# Designing a Minibinder Against CcmA: Strand, Helix and Loop Substitutions

The target is the cell shape determination protein CcmA from Arenimonas, or possibly one domain of it. CcmA proteins belong to the bactofilins, a family of bacterial cytoskeletal proteins. The binder is a minibinder of 63 residues. Its structures and the effects of its substitutions are computed by a prediction model, not measured, and may not reflect real binding.

Target sequence: MLGSKKNKLSANGTDRIETLIGPQVVIRGDLQFSGGLYIEGKVYGKVIAGEGADSLLTLAPGGLIEGAIQAPKAVISGQLLGDLHSSERVELTETARIQGNVHYRLLEITAGAAVSGQLIHDQAV

Starting binder sequence: MKTLILKIEQPNGESEVTLKFDPEKNSGKEIIAMIYQVVKNSSGEDPKFTIDEEALKELLAQQ

Backbone model:
């Protein structure tokens, strides 16, 4: 059973994990999830949280998503080539590299993170 | 870790971005560059922003 620490978000995003995509996994196509998804590998497609889900996407250092992310909560420590749409909270850690636009309600950025697109505050989901 | 709150006025209203940094790892120059990047990447031709001046002064004095 993966443990959960509910009193803080971890920088590596391991507080809640229902699904782990290991570093040698390559997915070509869209991925729908609910709950905690931790990606260490590569996804060429969209990563989309299911409707009404209390979901957290964590993209680990060294992980890659080329496509898009749509999730209520996201912690980015790896590379995103495409847009991120979050309805609740985005955390970009020091290793985050995003080439695309970031749509957020709440945004936390740690020094070292890089975004080459626009940071767009969305007031309504 | 230390935090700064950056309030940015955008065409669709005011937003807040929380900036995190480590005073032992990040120089004042790096933090200013980070602020500039966030402001520039927050859409609009001429975004207006505010920052906690006292927090910024304390940060720069630690350099």
């Amino acid at each position: 059973m993966l443990g959960s620490k509910k009193n803080k978000l971890s920088a590596n995003g391991t507080d809640r994990i229902e699904t782990l995509i290991g570093p040698q996994v390559v997915i070509r196509g869209d991925l729908q999830f609910s709950g905690g998804l931790y990606i260490e590998g590569k996804v060429y497609g969209k990563v989309i949280a299911g409707e009404g889900a209390d979901s957290l996407l964590t993209l680990a250092p060294g992980g890659l998503i080329e496509g898009a992310i749509q999730a209520p909560k996201a912690v980015i420590s790896g590379q995103l080539l495409g847009d991120l749409h979050s309805s609740e909270r985005v955390e970009l850690t020091e290793t985050a590299r995003i080439q695309g636009n970031v749509h957020y309600r709440l945004l936390e950025i740690t020094a070292g993170a890089a975004v080459s697109g626009q940071l767009i505050h969305d007031q309504a989901v | 870790m230390k935090t700064l709150i950056l309030k940015i006025e955008q065409p669709n209203g005011e937003s807040e971005v929380t900036l995190k940094f480590d005073p032992e790892k990040n120089s004042g120059k790096e933090i200013i560059a980070m602020i500039y990047q966030v402001v520039k990447n927050s859409s609009g031709e001429d975004p207006k922003f505010t920052i906690d001046e006292e927090a910024l002064k304390e940060l720069l004095a630690q350099q």

The target site combines strand residues, among them Y104, L107, E108, I109, T110, L119 and H121, with loop residues such as A111, V115 and G117. It offers greasy side chains, a negative charge at E108, and exposed backbone.

The binder meets it with three elements. In strand 2, T18 and K20 form backbone hydrogen bonds with L107, I109 and A111 of the target, while V17 packs against Y104, L107 and I109. In helix 1, M34 and V38 supply greasy contacts and N41 supplies polar ones. In a loop, the side chains of Q10 and N12 reach the target's backbone at L119 and H121.

Each mutant below is compared with the working design, the best one so far.

## V17F with T18W

Both substitutions put large aromatics into binder strand 2. V17 packs on the target's Y104, L107 and I109; its neighbor T18 rests on E108 and shares backbone hydrogen bonds with L107 and I109.

This mutant comes out far behind in the prediction, so the working design stays as it was. The model gives no dependable placement for either new side chain. Bulk is a likely problem, though the pair can't be separated.

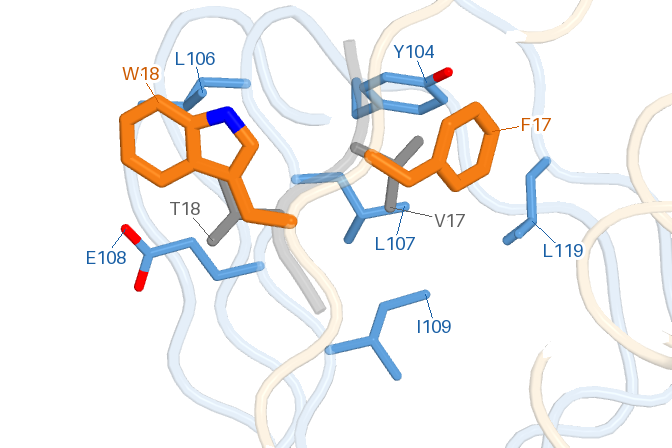
Close-up of V17F and T18W near target residues Y104, L107, E108 and I109, with the old side chains gray, the new ones orange and the target's residues blue. Only one of the repeated predictions is pictured each time, with dashes for its possible hydrogen bonds; a bond that most other predictions lack is treated as absent in the text.

## N26L with S43G

N26, in a binder loop, only grazes the target's A111. S43, in helix 1, makes light contact with Q118, L119 and I120.

The pair is predicted to be harmless, level with the working design, and is not carried forward. L26 now packs on A111, while G43 keeps only a light touch on Q118 and V38 loses its packing on L119. The greasy contact gained and the one lost may roughly cancel.

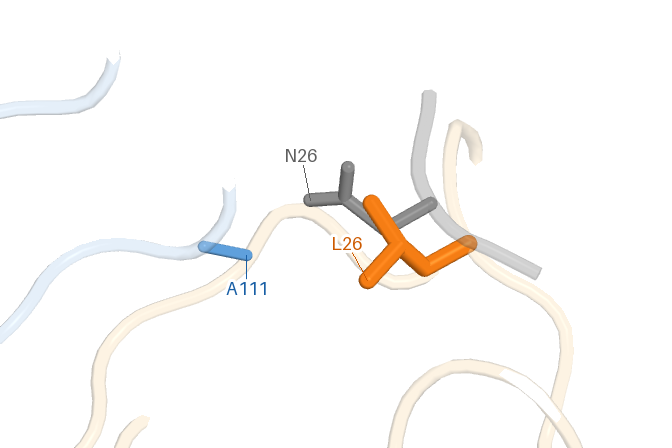
Close-up of N26L beside target residue A111.

## M34R

M34 sits in helix 1 and packs on the target's I109, T110 and A111. The substitution trades a flexible, greasy side chain for a long, positively charged one.

M34R is expected to reduce affinity severely, and M34 stays. No reliable pose emerges for R34. As the only change, it carries the blame: a charge probably suits this largely greasy patch poorly.

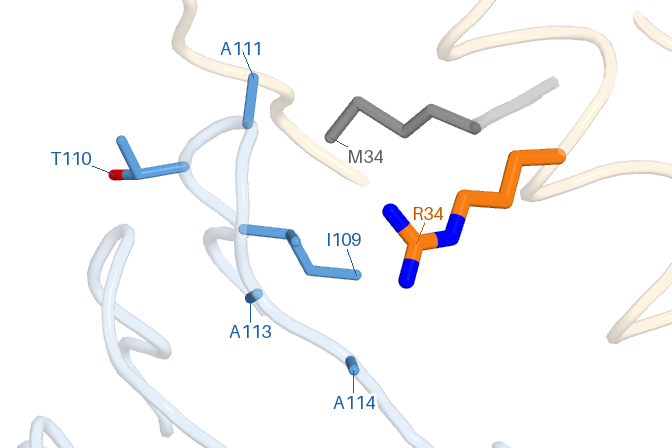
Close-up of M34R near target residues I109, T110 and A111.

## Q37R

Q37 is also in helix 1, but it has no lasting contact with the target. Here a neutral polar side chain becomes a charged one.

The model sees no real difference between mutant and working design, which keeps Q37. R37 finds no lasting target contact either, which fits a position where polar side chains can be exchanged at little predicted cost.

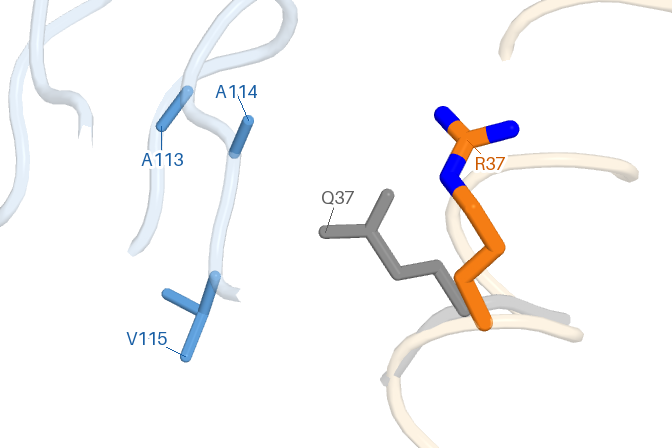
Close-up of Q37R near target residues A113, A114 and V115.

## V17R, K20Y and S42D

V17 packs on Y104, L107 and I109. K20, further along strand 2, forms a salt bridge with the target's E108, packs on E108 and T110, and shares backbone hydrogen bonds with I109 and A111. S42 in helix 1 lightly touches L119.

Together these substitutions are predicted to be very harmful, and none is kept. The new side chains can't be placed with confidence. The mutant puts a charge where V17 met greasy residues and removes the charge that answered E108; either could contribute, and the shares are unknown.

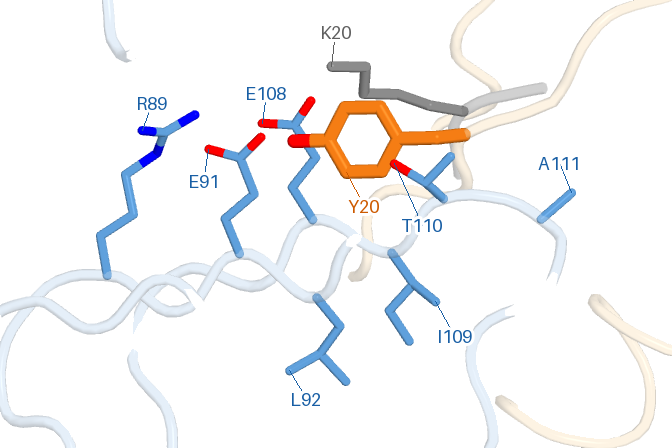
Close-up of K20Y, laid onto the earlier design's pose, near target residues E91, E108, I109 and T110.

## N12Y, V17W and Q37I

N12's side chain hydrogen-bonds to the backbone of the target's H121, and its own backbone bonds to Q123. V17 packs on Y104, L107 and I109, while Q37 has no lasting contact.

The working design remains in place, because this mutant falls far behind it in the prediction. None of the three new residues has a trustworthy pose. Y12 lacks the amide of N12, and W17 is much larger than valine; both are plausible causes, but neither is isolated.

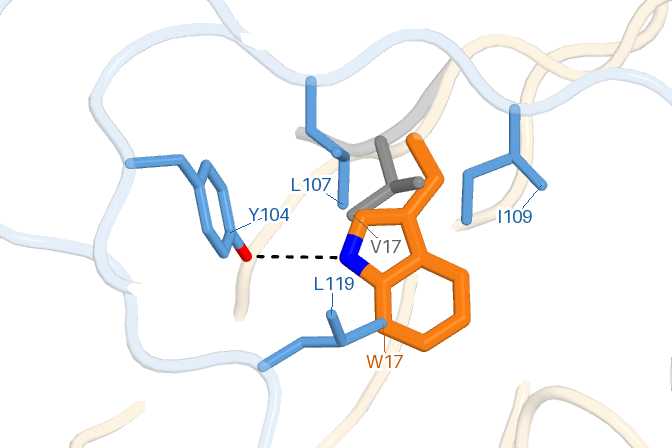
Close-up of V17W near target residues Y104, L107, I109 and L119.

## E16S with K20R

E16, in strand 2, brushes Y104 and L107. K20 holds its salt bridge with E108, its packing on E108 and T110, and its backbone bonds to I109 and A111. One substitution removes a negative charge; the other exchanges one positive side chain for another.

The outcome is a draw: the pair is predicted to be harmless, and the working design keeps E16 and K20. S16 still brushes the same residues, and R20 reproduces every contact of K20. Keeping the positive charge opposite E108 probably explains why so little changes.

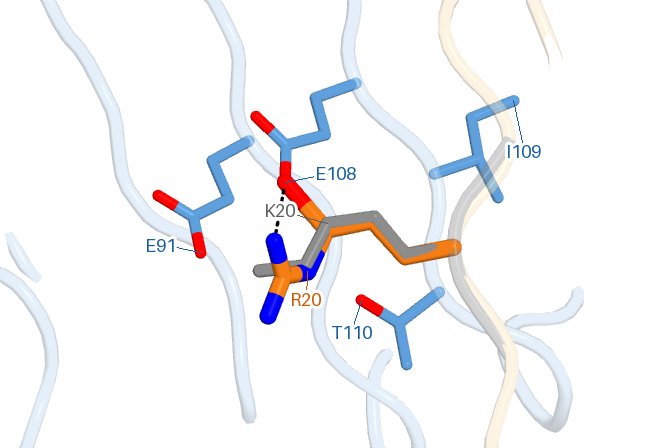
Close-up of K20R near target residues E91, E108, I109 and T110.

## L19S

L19 lies in strand 2 and only grazes the target's I109. The substitution replaces a greasy side chain with a small polar one.

Despite that light contact, L19S is expected to reduce affinity drastically, so L19 is retained. S19 has no dependable pose. Loss of greasy character is the likely fault, but the contact with I109 alone doesn't account for so large an effect.

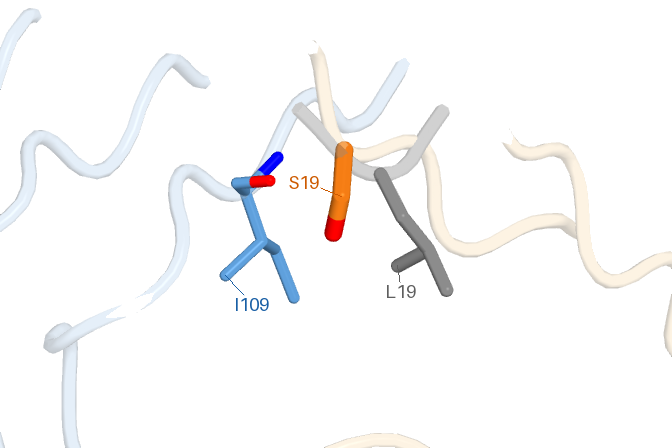
Close-up of L19S, laid onto the earlier design's pose, near target residue I109.

## L19R

The same L19, with the same slight contact to I109, now becomes a long, charged arginine.

Again the mutant lands far behind in the prediction, and leucine remains. The model can't settle on a pose for R19. S and R differ in size and charge but both are polar, which suggests that the position needs a greasy side chain.

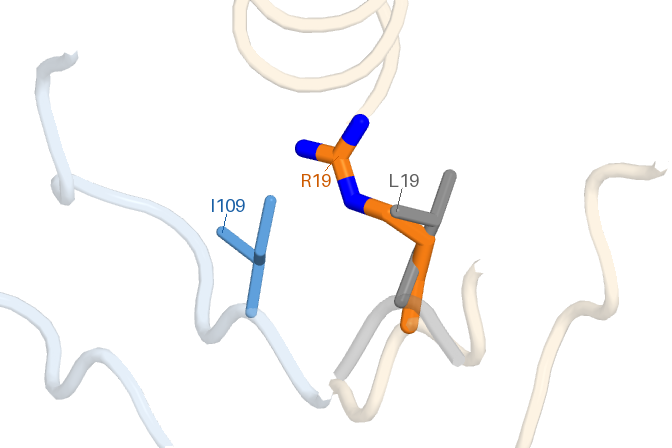
Close-up of L19R near target residue I109.

## K20E with F21L

K20 pairs with the target's E108 and packs on E108 and T110, with backbone bonds to I109 and A111. F21, next in strand 2, lightly touches A111. The first substitution reverses a charge; the second replaces an aromatic with a smaller greasy residue.

The pair is predicted to be strongly harmful and is dropped. Neither new residue is placed with confidence. E20 would bring a negative charge towards the negative E108, a likely source of repulsion, although F21L may share the blame.

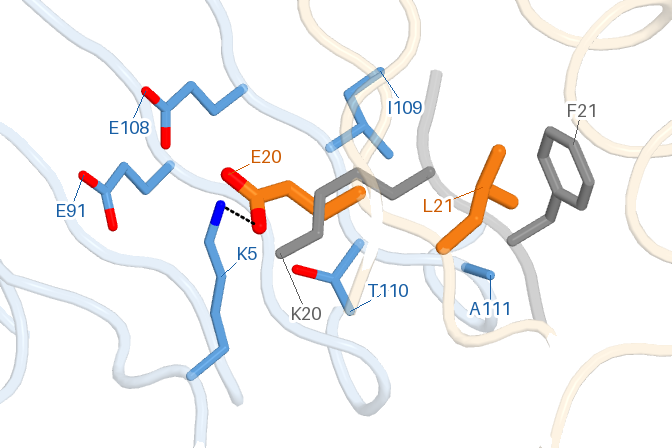
Close-up of K20E and F21L near target residues E91, E108, I109 and A111.

## T18S with K20F

T18 rests on E108 and shares backbone bonds with L107 and I109. K20 supplies the salt bridge to E108, packing on E108 and T110, and backbone bonds to I109 and A111.

This mutant is expected to reduce affinity, plainly though not drastically, and the working design is unchanged. The poses of S18 and F20 are both uncertain. F20 can't form a salt bridge with E108, which may matter, but the effect of T18S can't be told apart.

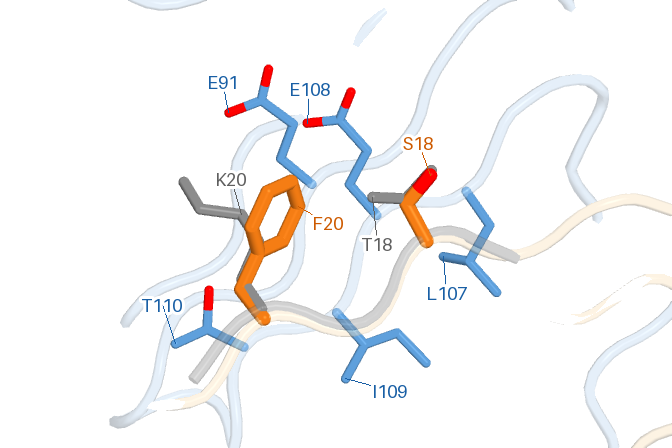
Close-up of T18S and K20F near target residues L107, E108, I109 and T110.

## T18V, M34F and P47A

T18 has its backbone bonds to L107 and I109 and its packing on E108. M34 packs on I109, T110 and A111. P47, in a loop, has no lasting target contact.

The mutant comes out far ahead in the prediction, and all three substitutions enter the working design. V18 and F34 keep the contacts of the residues they replace, and A47 still has none. Elsewhere, M1 now packs on T110, F21 on A111, and V38 on I109 instead of L119. The extra greasy contact may help, but the credit belongs to the group.

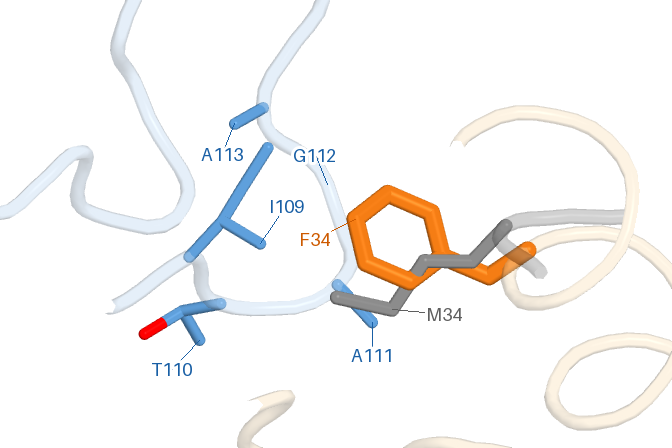
Close-up of M34F near target residues I109, T110 and A111.

## E16K, V17A and L19V

In the new working design, E16 still brushes Y104 and L107, V17 packs on Y104, L107 and I109, and L19 grazes I109. One substitution reverses a charge, and the other two trim greasy side chains.

The trio is predicted to be harmful, by a clear but not extreme margin, and is not adopted. K16 and V19 keep their light contacts, but A17 packs only on L107, and F21 loses its packing on A111. Less greasy surface is a likely factor, shared among the three.

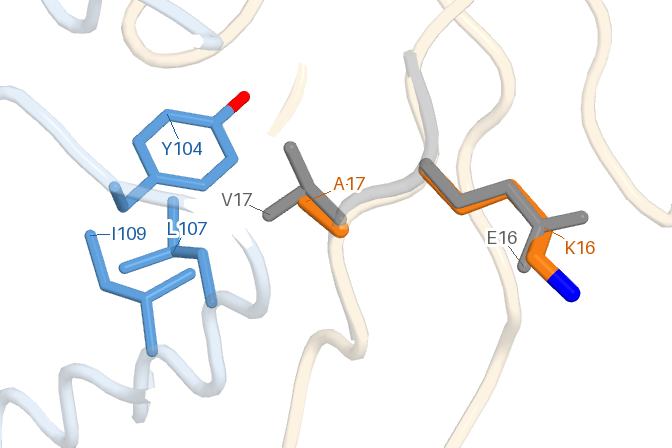
Close-up of E16K and V17A near target residues Y104, L107 and I109.

## V38F

V38 is in helix 1 and packs on the target's I109. The substitution keeps the position greasy but makes it much larger.

V38F falls far behind in the prediction, so valine stays. F38 has no trustworthy pose. As the substitution stands alone, the added size is the likely cause.

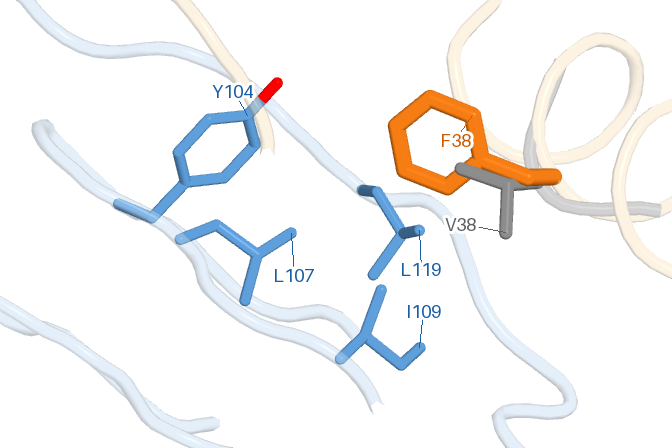
Close-up of V38F near target residues Y104, L107, I109 and L119.

## N41Q with S43G

N41, in helix 1, hydrogen-bonds through its side chain to the backbone of the target's V115 and G117. It also packs on L119 and shares a backbone bond with it. S43 has no lasting target contact in this design.

The pair is expected to enhance affinity, and both substitutions are carried forward. Q41 keeps all of N41's contacts, G43 still has none, and V38 loses its packing on I109. The contacts therefore don't explain the gain. Glutamine does keep the amide group, on a longer side chain.

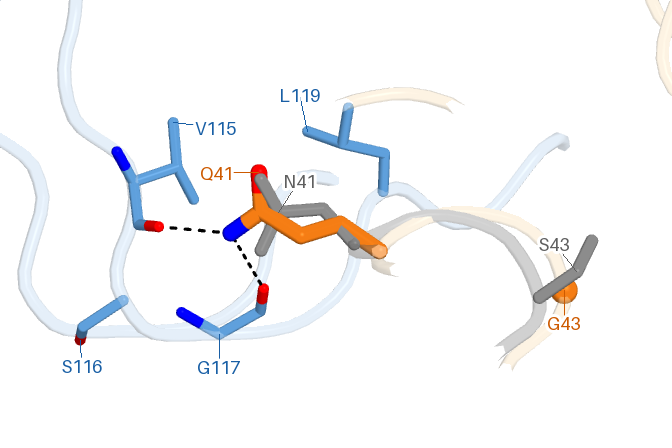
Close-up of N41Q and S43G near target residues V115, G117 and L119.

## N12L, L19W and V38E

N12's side chain bonds to the backbone of H121. L19 grazes I109, and V38 now only lightly touches I109 and L119.

The mutant is predicted to be severely harmful, and the working design keeps N12, L19 and V38. No confident placement is found for the new residues. L12 can't make N12's side-chain hydrogen bond, and E38 sets a charge beside greasy residues; both could hurt, as could the bulk of W19.

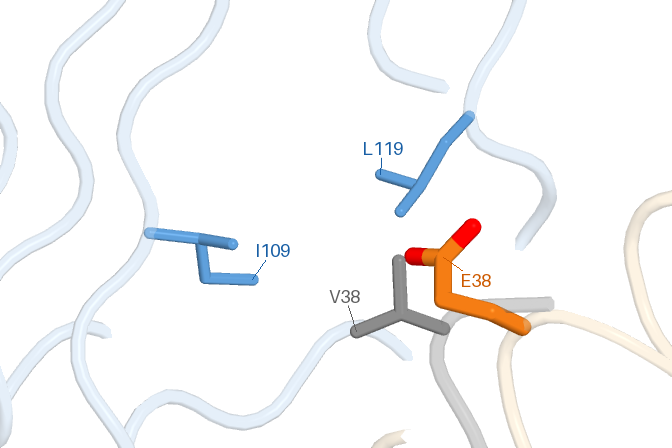
Close-up of V38E, laid onto the earlier design's pose, near target residues I109 and L119.

## Q10H, N26I and F34L

Q10, in a loop, lightly touches L119 and H121. N26 grazes A111. F34 packs on I109, T110 and A111.

Affinity is expected to drop sharply, and none of the three is kept. I26 now packs on A111, and S15, V17 and V38 gain contacts with Y104, I109 and L119 respectively. Against that, H10 loses its target contact, L34 packs only on A111, M1 leaves T110, and F21 leaves A111. The smaller, non-aromatic L34 may fill this patch less well, but it isn't isolated.

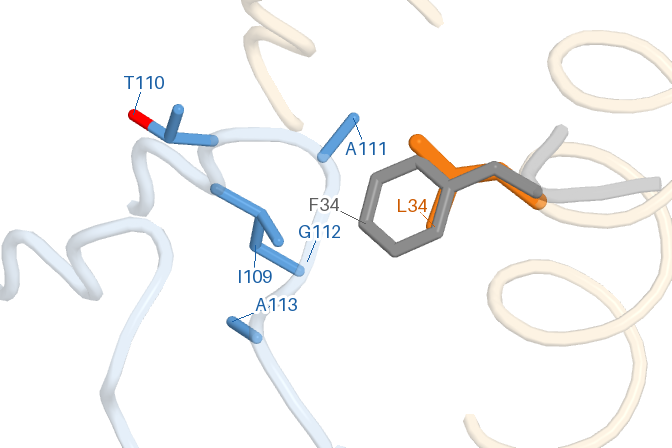
Close-up of F34L near target residues I109, T110 and A111.

## F21I

F21, in strand 2, packs on the target's A111. The substitution exchanges an aromatic ring for a smaller, branched greasy side chain.

On its own, F21I is predicted to be helpful, and it joins the working design. I21 still packs on A111, and Q10's side chain now hydrogen-bonds to the backbone of L119. A compact greasy residue may simply suit small A111 better.

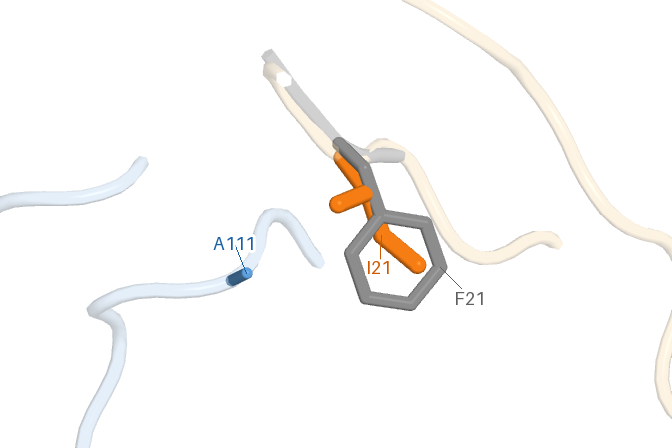
Close-up of F21I near target residue A111.

## V17Y

V17 currently packs on L107. Tyrosine adds an aromatic ring and a hydroxyl group.

V17Y comes out far behind in the prediction, and valine holds its place. Yet Y17 hydrogen-bonds to Y104 and packs on Y104, L107 and L119, and N12 gains packing on Q123. The only listed loss is Q10's bond to the backbone of L119, so the contacts don't readily explain the result; the larger side chain may carry a cost they don't show.

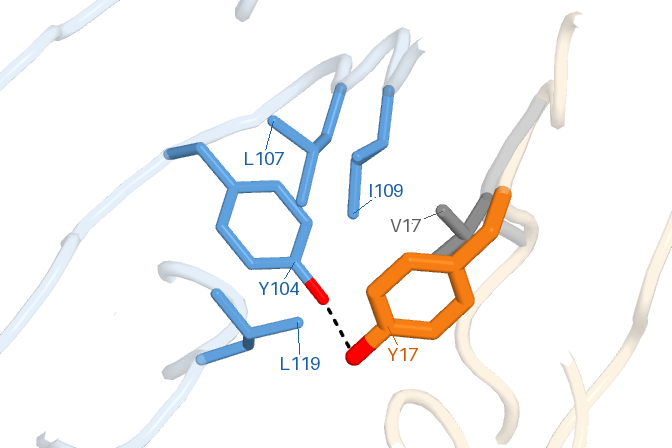
Close-up of V17Y near target residues Y104, L107, I109 and L119.

## The best design

The best design is the working design with F21I. It differs from the start by T18V, F21I, M34F, N41Q, S43G and P47A, and is predicted to be far better.

Final binder sequence: MKTLILKIEQPNGESEVVLKIDPEKNSGKEIIAFIYQVVKQSGGEDAKFTIDEEALKELLAQQ

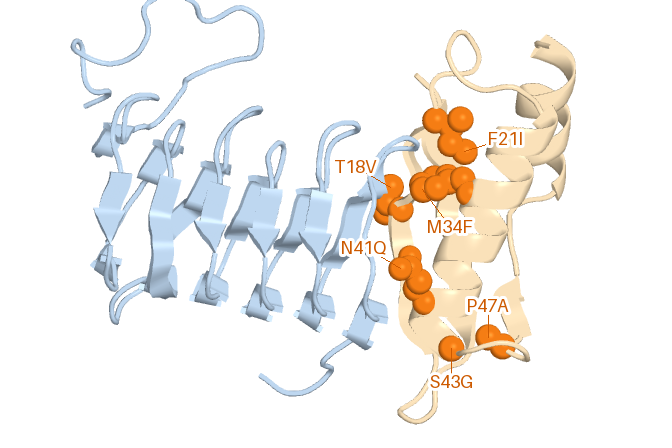
The whole final complex, with the target pale blue, the binder pale orange, and the side chains that differ from the start shown as orange spheres.

## What this target wants from a binder

In strand 2, the predictions favor a positive side chain at position 20, facing the target's E108; in the final model K20 also reaches E91. Arginine is tolerated there alongside E16S, while Y, E and F appear only in losing combinations. At position 17, valine is favored: tyrosine fails alone, and F, R, W and A all fall behind in company. Position 19 should stay leucine, since S and R each fail alone despite its slight target contact. Isoleucine is favored at 21, against A111. Valine at 18 belongs to a winning group, so its own share is unknown.

In helix 1, position 34 wants a greasy side chain against I109, T110 and A111. Phenylalanine arrives with a large predicted gain, though in company, and arginine fails alone. Position 38 favors valine over bulky phenylalanine. Position 41 needs an amide side chain to reach the backbone of V115 and G117; glutamine is in the best design, with its benefit shared with S43G.

In the loops, the predictions favor keeping N12, whose side chain bonds to the backbone of H121, and Q10, which does the same at L119. Their replacements lost only in combinations, so this advice is more tentative.

Above all, avoid charge in the greasy patches, extra bulk at 17 and 38, and the loss of positive charge opposite E108. A longer list of contacts is no guarantee either, as V17Y shows.